Binder variants for protein PHLOEM PROTEIN 2-LIKE A9-like

The target is the rosid protein PHLOEM PROTEIN 2-LIKE A9-like.

Target sequence: MSIRPHHEAVPAELEMQKDPVMSWVLKPRALNIVWGNDPRYWKMPVGKEDPAELLQVCWLEVTGSINDPQMVKGKTYEISFEVEMKEDAFGWNGSSVFMLAKAGKRGTYKGQKITLSDNKDGNRKRITIDKRFEVQNDNHDNTLYFGLYEVWSGRWKGGLLIYQAKVSQTSSNHN

Starting minibinder sequence: MILKIEELEPGIWLNVDGEWIIALAFPEEIDGEEKYVLLIQDRDGNRLRIPISDTVNIDDAYKLLKEQ

A model of the two together, with the target as the first chain:
């Protein structure tokens, strides 16, 4: 019995857009989600506009990648996750969630700490977590790897909805 | 299975003795010194956090995880 408990990204769920700049939209099924196929921990969406729902985990890791043939040293990208904290979100206060990204398989991850909070007032609001990323090296691997991580604390946390990730080229590459 | 710390980047999923685990190595400053730390976790949420050198024997780490 070799059931794979992680959700592996489905390539067909990645959508490319070219106007005004090149961008990649990753719906939840286009993301790699640790324990994403284990219904104790995640509820994966059925409909295209439905979010992935984090029920509970102590190892939060949600990643994606895109391939950009135009990637060169100095090129910048906007990387974002669109998320929502449910009314019963828990375990986020005081947690250190990081957005990490690297260019190329042998690249070095660069990170940004983000703050998520339990939803104490009960108001659900969609929020965008974003990071600007600049390619540090020319290499022959034009893949951008990125993700959201909270794997260090061992704290159980849940009530996070993930609607999508997005990567956009910026128009300032040669301003 | 012996892995270098560079192979224990985010998103590594390993199968040891038919069990799925996740593993990550990262640097941590301890008393002013940079040391590498291995985190591993099984499907049920059991975790092991240990300092490591440039390599780690994943089978040995998994055994320690099961012995907790």
């Amino acid at each position: 019995m070799s059931i794979r408990p992680h959700h592996e990204a489905v390539p067909a769920e990645l959508e490319m857009q070219k106007d005004p700049v090149m961008s990649w939209v990753l719906k939840p099924r286009a993301l790699n989600i640790v324990w994403g196929n284990d219904p104790r921990y995640w509820k994966m969406p059925v409909g295209k506009e439905d979010p992935a729902e984090l029920l509970q985990v102590c190892w939060l890791e949600v990643t994606g990648s895109i391939n950009d043939p135009q990637m060169v040293k100095g090129k910048t990208y906007e990387i974002s996750f669109e998320v929502e904290m449910k009314e019963d979100a828990f375990g986020w206060n005081g947690s250190s969630v990081f957005m990490l990204a690297k260019a190329g398989k042998r690249g070095t991850y660069k990170g940004q700490k983000i703050t998520l909070s339990d939803n104490k007032d009960g108001n659900r609001k969609r929020i965008t977590i974003d990071k600007r990323f600049e390619v540090q090296n020319d290499n022959h691997d034009n893949t951008l790897y990125f993700g959201l991580y909270e794997v260090w604390s061992g704290r159980w946390k849940g009530g996070l909805l993930i609607y999508q990730a997005k990567v956009s080229q910026t128009s300032s590459n040669h301003n | 299975m012996i892995l270098k710390i560079e192979e224990l980047e985010p998103g590594i999923w390993l199968n040891v003795d038919g069990e799925w685990i996740i593993a990550l190595a990262f640097p941590e400053e301890i008393d002013g010194e940079e040391k590498y730390v291995l985190l591993i976790q099984d499907r049920d949420g059991n975790r092991l956090r240990i300092p490591i050198s440039d390599t780690v024997n994943i089978d040995d780490a998994y055994k320690l995880l099961k012995e907790q």

Nothing here is measured in a lab: the structures and the effects on binding are all computational predictions.

1. Problem: W20G removes a binder loop tryptophan that rests against the target's R4 and P5. How does this mutant stack up against the starting design on predicted binding? Solution: Far behind it, so W20 stays. The mutant cannot be placed on the target with confidence. Glycine offers no side chain to pack and may also make the loop too flexible.

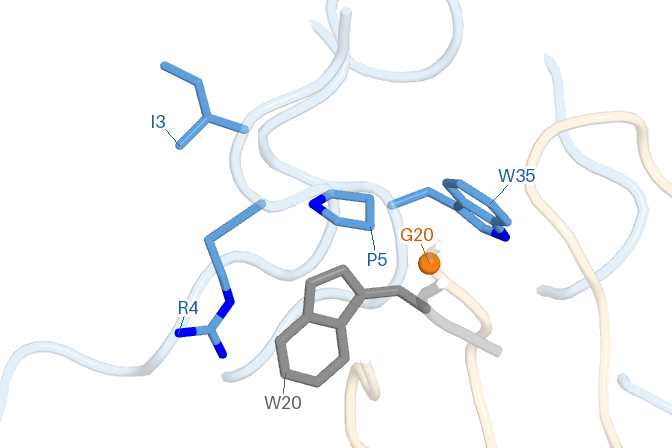
W20G beside target I3, R4, P5 and W35, with the old side chain in gray, the new residue in orange and the target's residues in blue. Throughout, dashed lines are the polar contacts of just the one model drawn; only those that persist from model to model count as bonds in the text.

2. Problem: P10I/I21L changes two binder loop residues, P10 lying against target Y149 and I21 grazing target H6. Is predicted binding tighter, looser or the same? Solution: Tighter, and this becomes the best design so far. I10 meets target Y109, while L21 has no consistent partner. Binder W13 adds contact with target R4 and a hydrogen bond to H6, and binder W20 bonds to the backbone of target S2. The loops may sit better, though neither substitution can take sole credit.

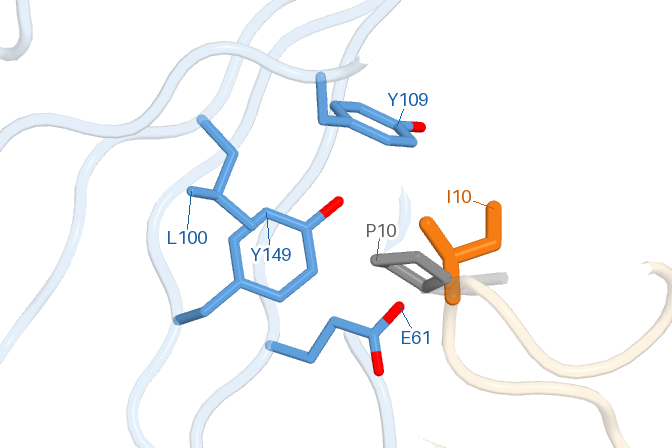
P10I with target E61, L100, Y109 and Y149.

3. Problem: W20D/L24Y replaces the tryptophan lying along target S2 to P5 and a strand 2 leucine touching target W59. Does it help or harm predicted binding? Solution: Neither, really, and it is not kept. D20 contacts target P5 and W35, while Y24 spans target W59, V151 and W152. Aspartate may be an adequate stand-in, or the tyrosine's wider reach may offset a loss.

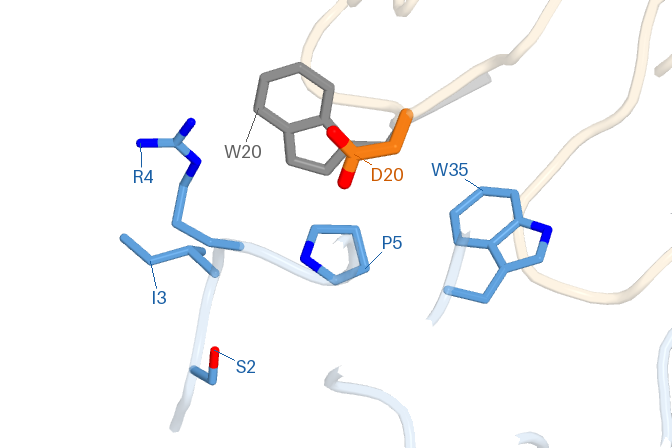
W20D with target S2, I3, R4, P5 and W35.

4. Problem: W13N/I22M alters loop residue W13, nestled among target R4, P5, H6, V34 and W35, and strand 2 residue I22, against target V34, W35 and W59. How does its predicted binding compare with the best design so far? Solution: It falls far behind. M22 keeps the same partners, but N13 reaches only target H6. Losing the broad indole ring is the likely cost, although methionine may contribute.

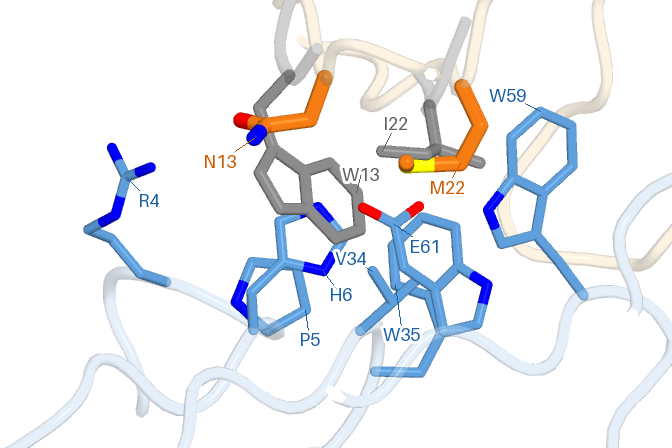
W13N/I22M with target R4, P5, H6, V34, W35, W59 and E61.

5. Problem: D42I makes a hydrophobic residue of a strand 3 aspartate that only brushes target W35. Should we expect tighter, looser or unchanged binding? Solution: Much looser, by prediction, and no reliable complex emerges. So slight a contact does not explain this; perhaps the aspartate shapes the binder loop that follows it.

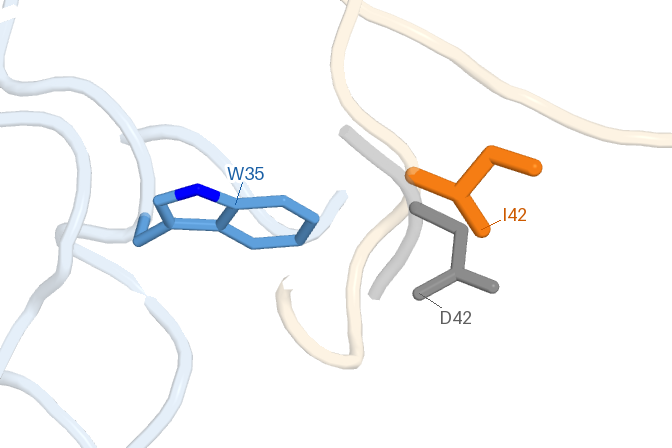
D42I beside target W35.

6. Problem: W13T/W20D removes both loop tryptophans, which together cover target S2 to H6, V34 and W35. Does that help or harm modelled binding? Solution: It harms it badly. T13 touches only target H6, and D20 meets target P5 and W35. Since W20D is tolerated alongside L24Y, suspicion falls on the small threonine, though the tyrosine is also absent here.

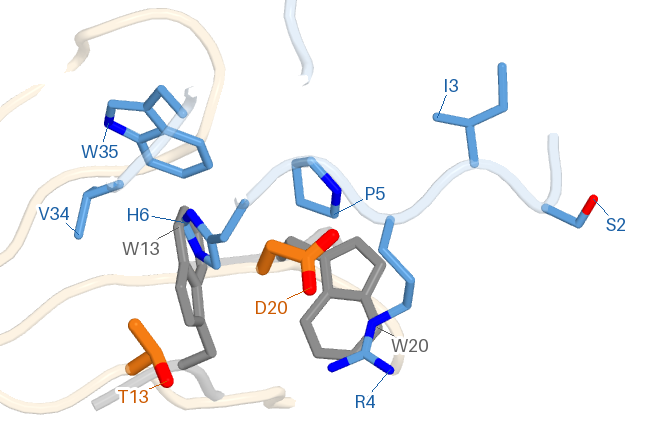
W13T/W20D with target S2, I3, R4, P5, H6, V34 and W35.

7. Problem: W13H/G45F shrinks the ring between target H6 and V34 and enlarges a strand 4 glycine that skims target Y41, C58 and W156. Where does its predicted binding stand against the best design so far? Solution: Far behind. F45 spreads over target W35, Y41, V57, C58 and W156, but H13 retains only target H6. Either the new surface cannot make up for the tryptophan, or phenylalanine strains a backbone suited to glycine.

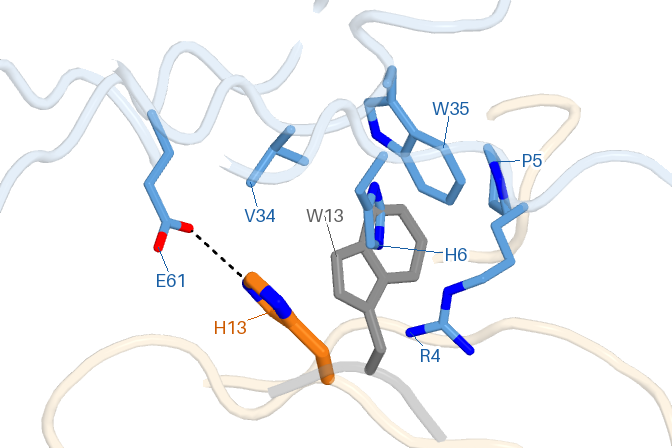
W13H with target R4, P5, H6, V34, W35 and E61.

8. Problem: Q41I/R43A replaces a strand 3 glutamine against target W35 and W59, and a loop arginine that touches target W35 and forms a salt bridge with D38. What is the verdict on predicted binding: tighter, looser or the same? Solution: Far looser, with no trustworthy placement. Alanine cannot supply the salt bridge, and branched isoleucine may fit poorly beside the target's tryptophans, but the effects cannot be separated.

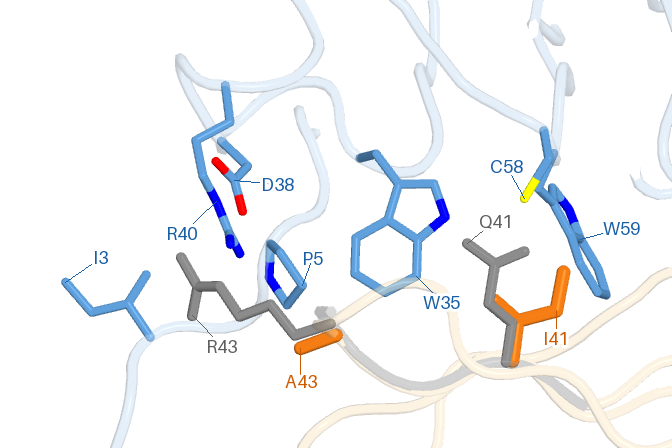
Q41I/R43A laid onto the earlier design's pose, with target I3, P5, W35, D38, R40, C58 and W59.

9. Problem: I10P/Q41L restores proline where I10 touches target Y109 and puts leucine where Q41 meets target W35 and W59. Is that predicted to help or harm binding? Solution: It does great harm, leaving the modelled complex uncertain. Proline is compatible with the starting interface, which suggests that losing the polar glutamine is the larger problem.

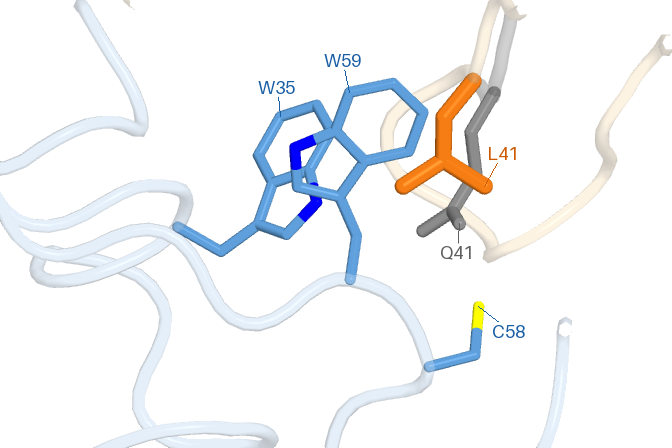
Q41L with target W35, C58 and W59.

10. Problem: I22L/R47Y reshapes the side chain against target V34, W35 and W59, and replaces a strand 4 arginine that touches target C58 and G154 and hydrogen-bonds to the V151 backbone. How does predicted binding stack up against the best design so far? Solution: Far behind. L22 keeps its partners and Y47 bonds to the backbone of target V151 and W152, but binder W13 and W20 lose their hydrogen bonds to target H6 and the S2 backbone. A reasonable local fit may come at the expense of the loops.

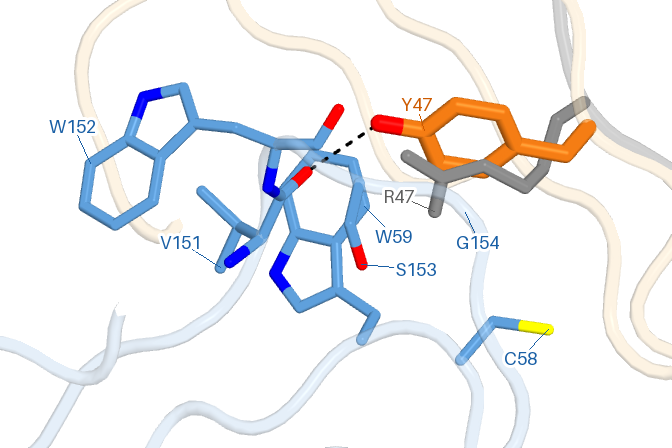
R47Y with target C58, W59, V151, W152, S153 and G154.

11. Problem: I10Q/I22A puts a polar residue where I10 meets target Y109 and trims the isoleucine against target V34, W35 and W59. Is modelled binding tighter, looser or the same? Solution: Tighter, and both substitutions carry forward. Q10 stays on target Y109, and A22 touches only target W59. Binder W13 trades target R4 and P5 for H7, E8 and N32. Alanine may give the binder room to settle, or glutamine may better suit a loop near target K102.

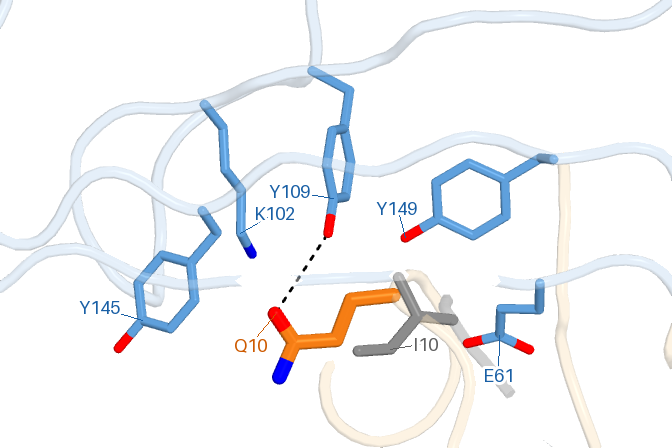
I10Q with target E61, K102, Y109, Y145 and Y149.

12. Problem: L21T changes a loop leucine whose backbone now hydrogen-bonds to target H6. Does it help or harm predicted binding? Solution: It harms it severely, so L21 stays. The hydrogen bond survives, leaving the result unexplained by the contacts. Threonine, like the original isoleucine, branches close to the backbone, which may suit this loop less well.

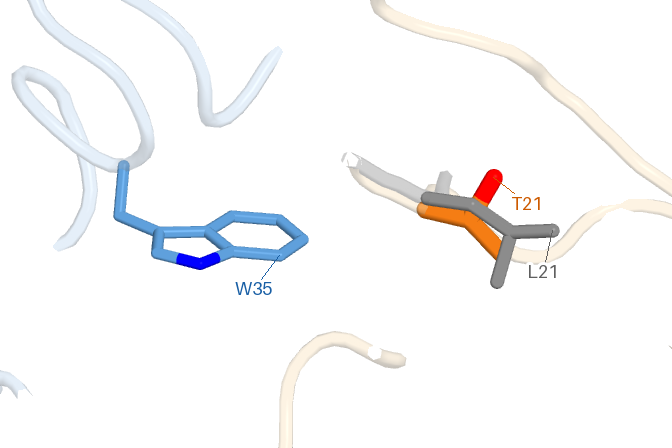
L21T beside target W35.

13. Problem: A22M/R47Y enlarges the alanine on target W59 and replaces the arginine that meets target G154 and the V151 backbone. How does it compare with the best design so far on predicted binding? Solution: It is far behind, with no dependable bound arrangement. Methionine may crowd target W59, though R47Y, shared with mutant 10, is also a suspect.

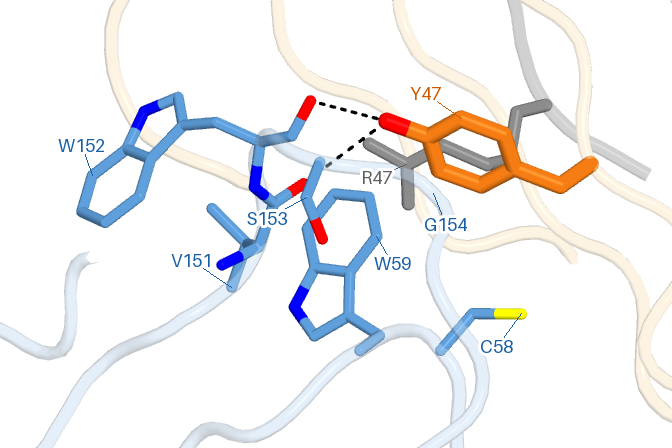
R47Y with target C58, W59, V151, W152, S153 and G154.

14. Problem: W13V/R43F replaces the tryptophan against target H6, H7, E8, N32 and V34, and the arginine paired with target D38. Tighter, looser or the same predicted binding? Solution: Much looser. The binder adopts a different pose, with both V13 and F43 against target W152. Removing a large ring and a salt bridge together probably leaves too little to hold the earlier orientation.

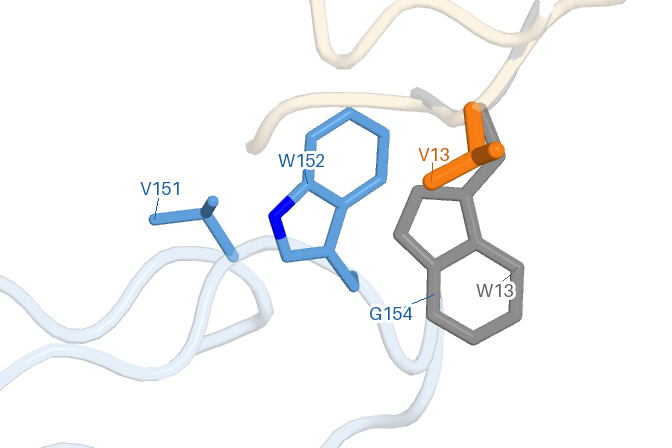
W13V with target V151, W152 and G154, the old binder laid onto the new pose.

15. Problem: L39Y puts an aromatic ring on strand 3, where leucine touches target W59, V151 and W152. Does it help or harm computed binding? Solution: It makes little difference, and L39 is retained. Y39 keeps target W59 and W152, while binder F26 picks up V151. Binder W13 loses target V34, so gains and losses plausibly cancel.

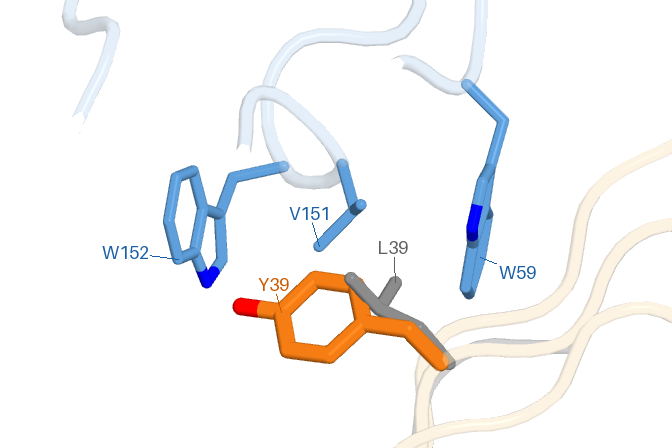
L39Y with target W59, V151 and W152.

16. Problem: I40A/R43N shortens a strand 3 isoleucine at the fringe of target W59 and the arginine contacting target P5, W35 and D38. Where does its predicted binding fall against the best design so far? Solution: Far behind. N43 keeps target W35 and a backbone hydrogen bond to Y41, but loses P5 and the D38 salt bridge. The missing charge may matter, and A40, still hardly in contact, may weaken the binder's own fold.

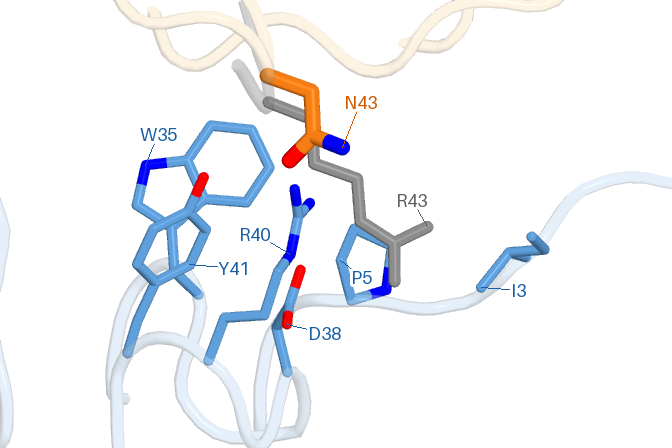
R43N with target I3, P5, W35, D38, R40 and Y41.

17. Problem: L39M/Q41F changes two strand 3 residues resting on target W59, with L39 also reaching target V151 and W152. Is binding expected to be tighter, looser or the same? Solution: Far looser, and the prediction finds no convincing complex. Position 39 accepts tyrosine, so a bulky phenylalanine at 41 seems the likelier cause, though it is not tested alone.

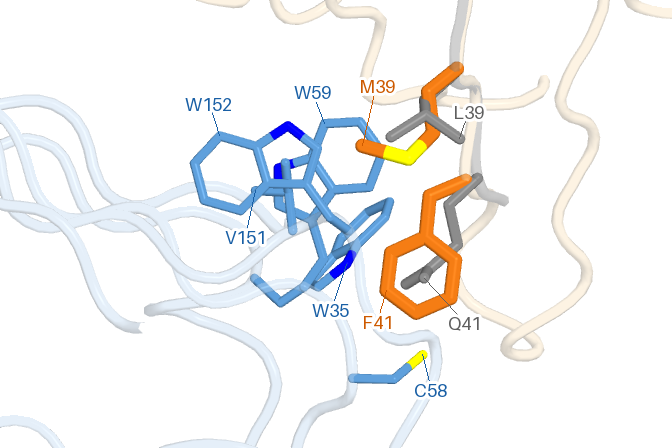
L39M/Q41F laid onto the earlier design's pose, with target W35, C58, W59, V151 and W152.

18. Problem: G11N adds a side chain to a loop glycine in marginal contact with target E61. Does it help or harm predicted binding? Solution: It helps, and is kept. N11 has no lasting target contact itself, but binder E9 gains a salt bridge to target K102 and contact with Y109, and binder Q10 reaches target T63. Although binder W13 loses target H6, H7 and N32, asparagine may favor a loop shape that presents its neighbors better.

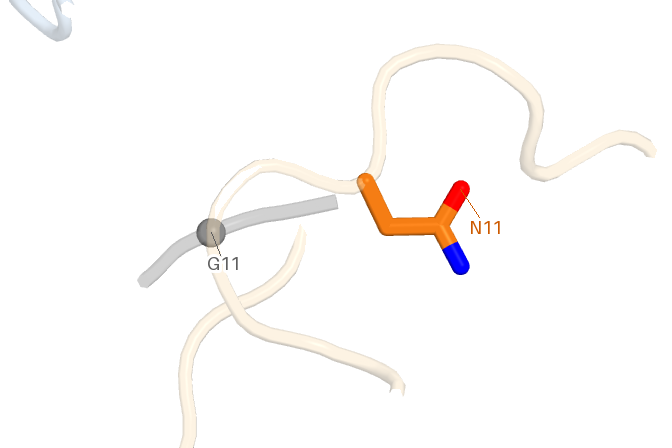
G11N with the old binder laid onto the new pose and no target residue near enough to draw.

The best design overall is mutant 18, which differs from the start by P10Q/G11N/I21L/I22A. It ranks far above the start in predicted binding, and its interface is modelled with confidence.

Final sequence: MILKIEELEQNIWLNVDGEWLAALAFPEEIDGEEKYVLLIQDRDGNRLRIPISDTVNIDDAYKLLKEQ

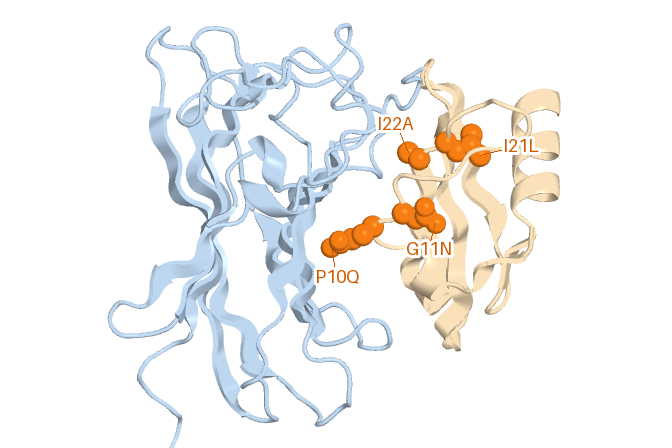
The final complex, with the target in pale blue, the binder in pale orange and the side chains that differ from the start as orange spheres.

What does this target want from a binder? The predictions favor a mostly hydrophobic strand face, made of binder A22, L24, F26 and L39, over target W35, W59, Y149, V151 and W152. Glutamine at 41 completes the contact with target W59. They also favor tryptophan at 13 against the target's N-terminal stretch, with W20 covering target R4, P5 and W35. There is some latitude: tyrosine at 39 is roughly neutral, as is aspartate at 20 paired with tyrosine at 24.

Around that face, the favored design matches charges, pairing binder R43, D44, E9 and E6 with target D38, R40, K102 and R106, respectively. Binder R47 hydrogen-bonds to the target backbone at V151 and W152, and binder Q10 does so at G64 and F146. Binder N11, L21 and D42 are preferred despite little side-chain contact, perhaps because they set the shape of the loops.

The predictions argue against glycine at 20, threonine at 21 and isoleucine at 42. Mutants with a smaller residue at 13, a hydrophobic one at 41, leucine or methionine at 22, or a replacement for R43 or R47 also rank far lower, although that evidence comes entirely from paired substitutions.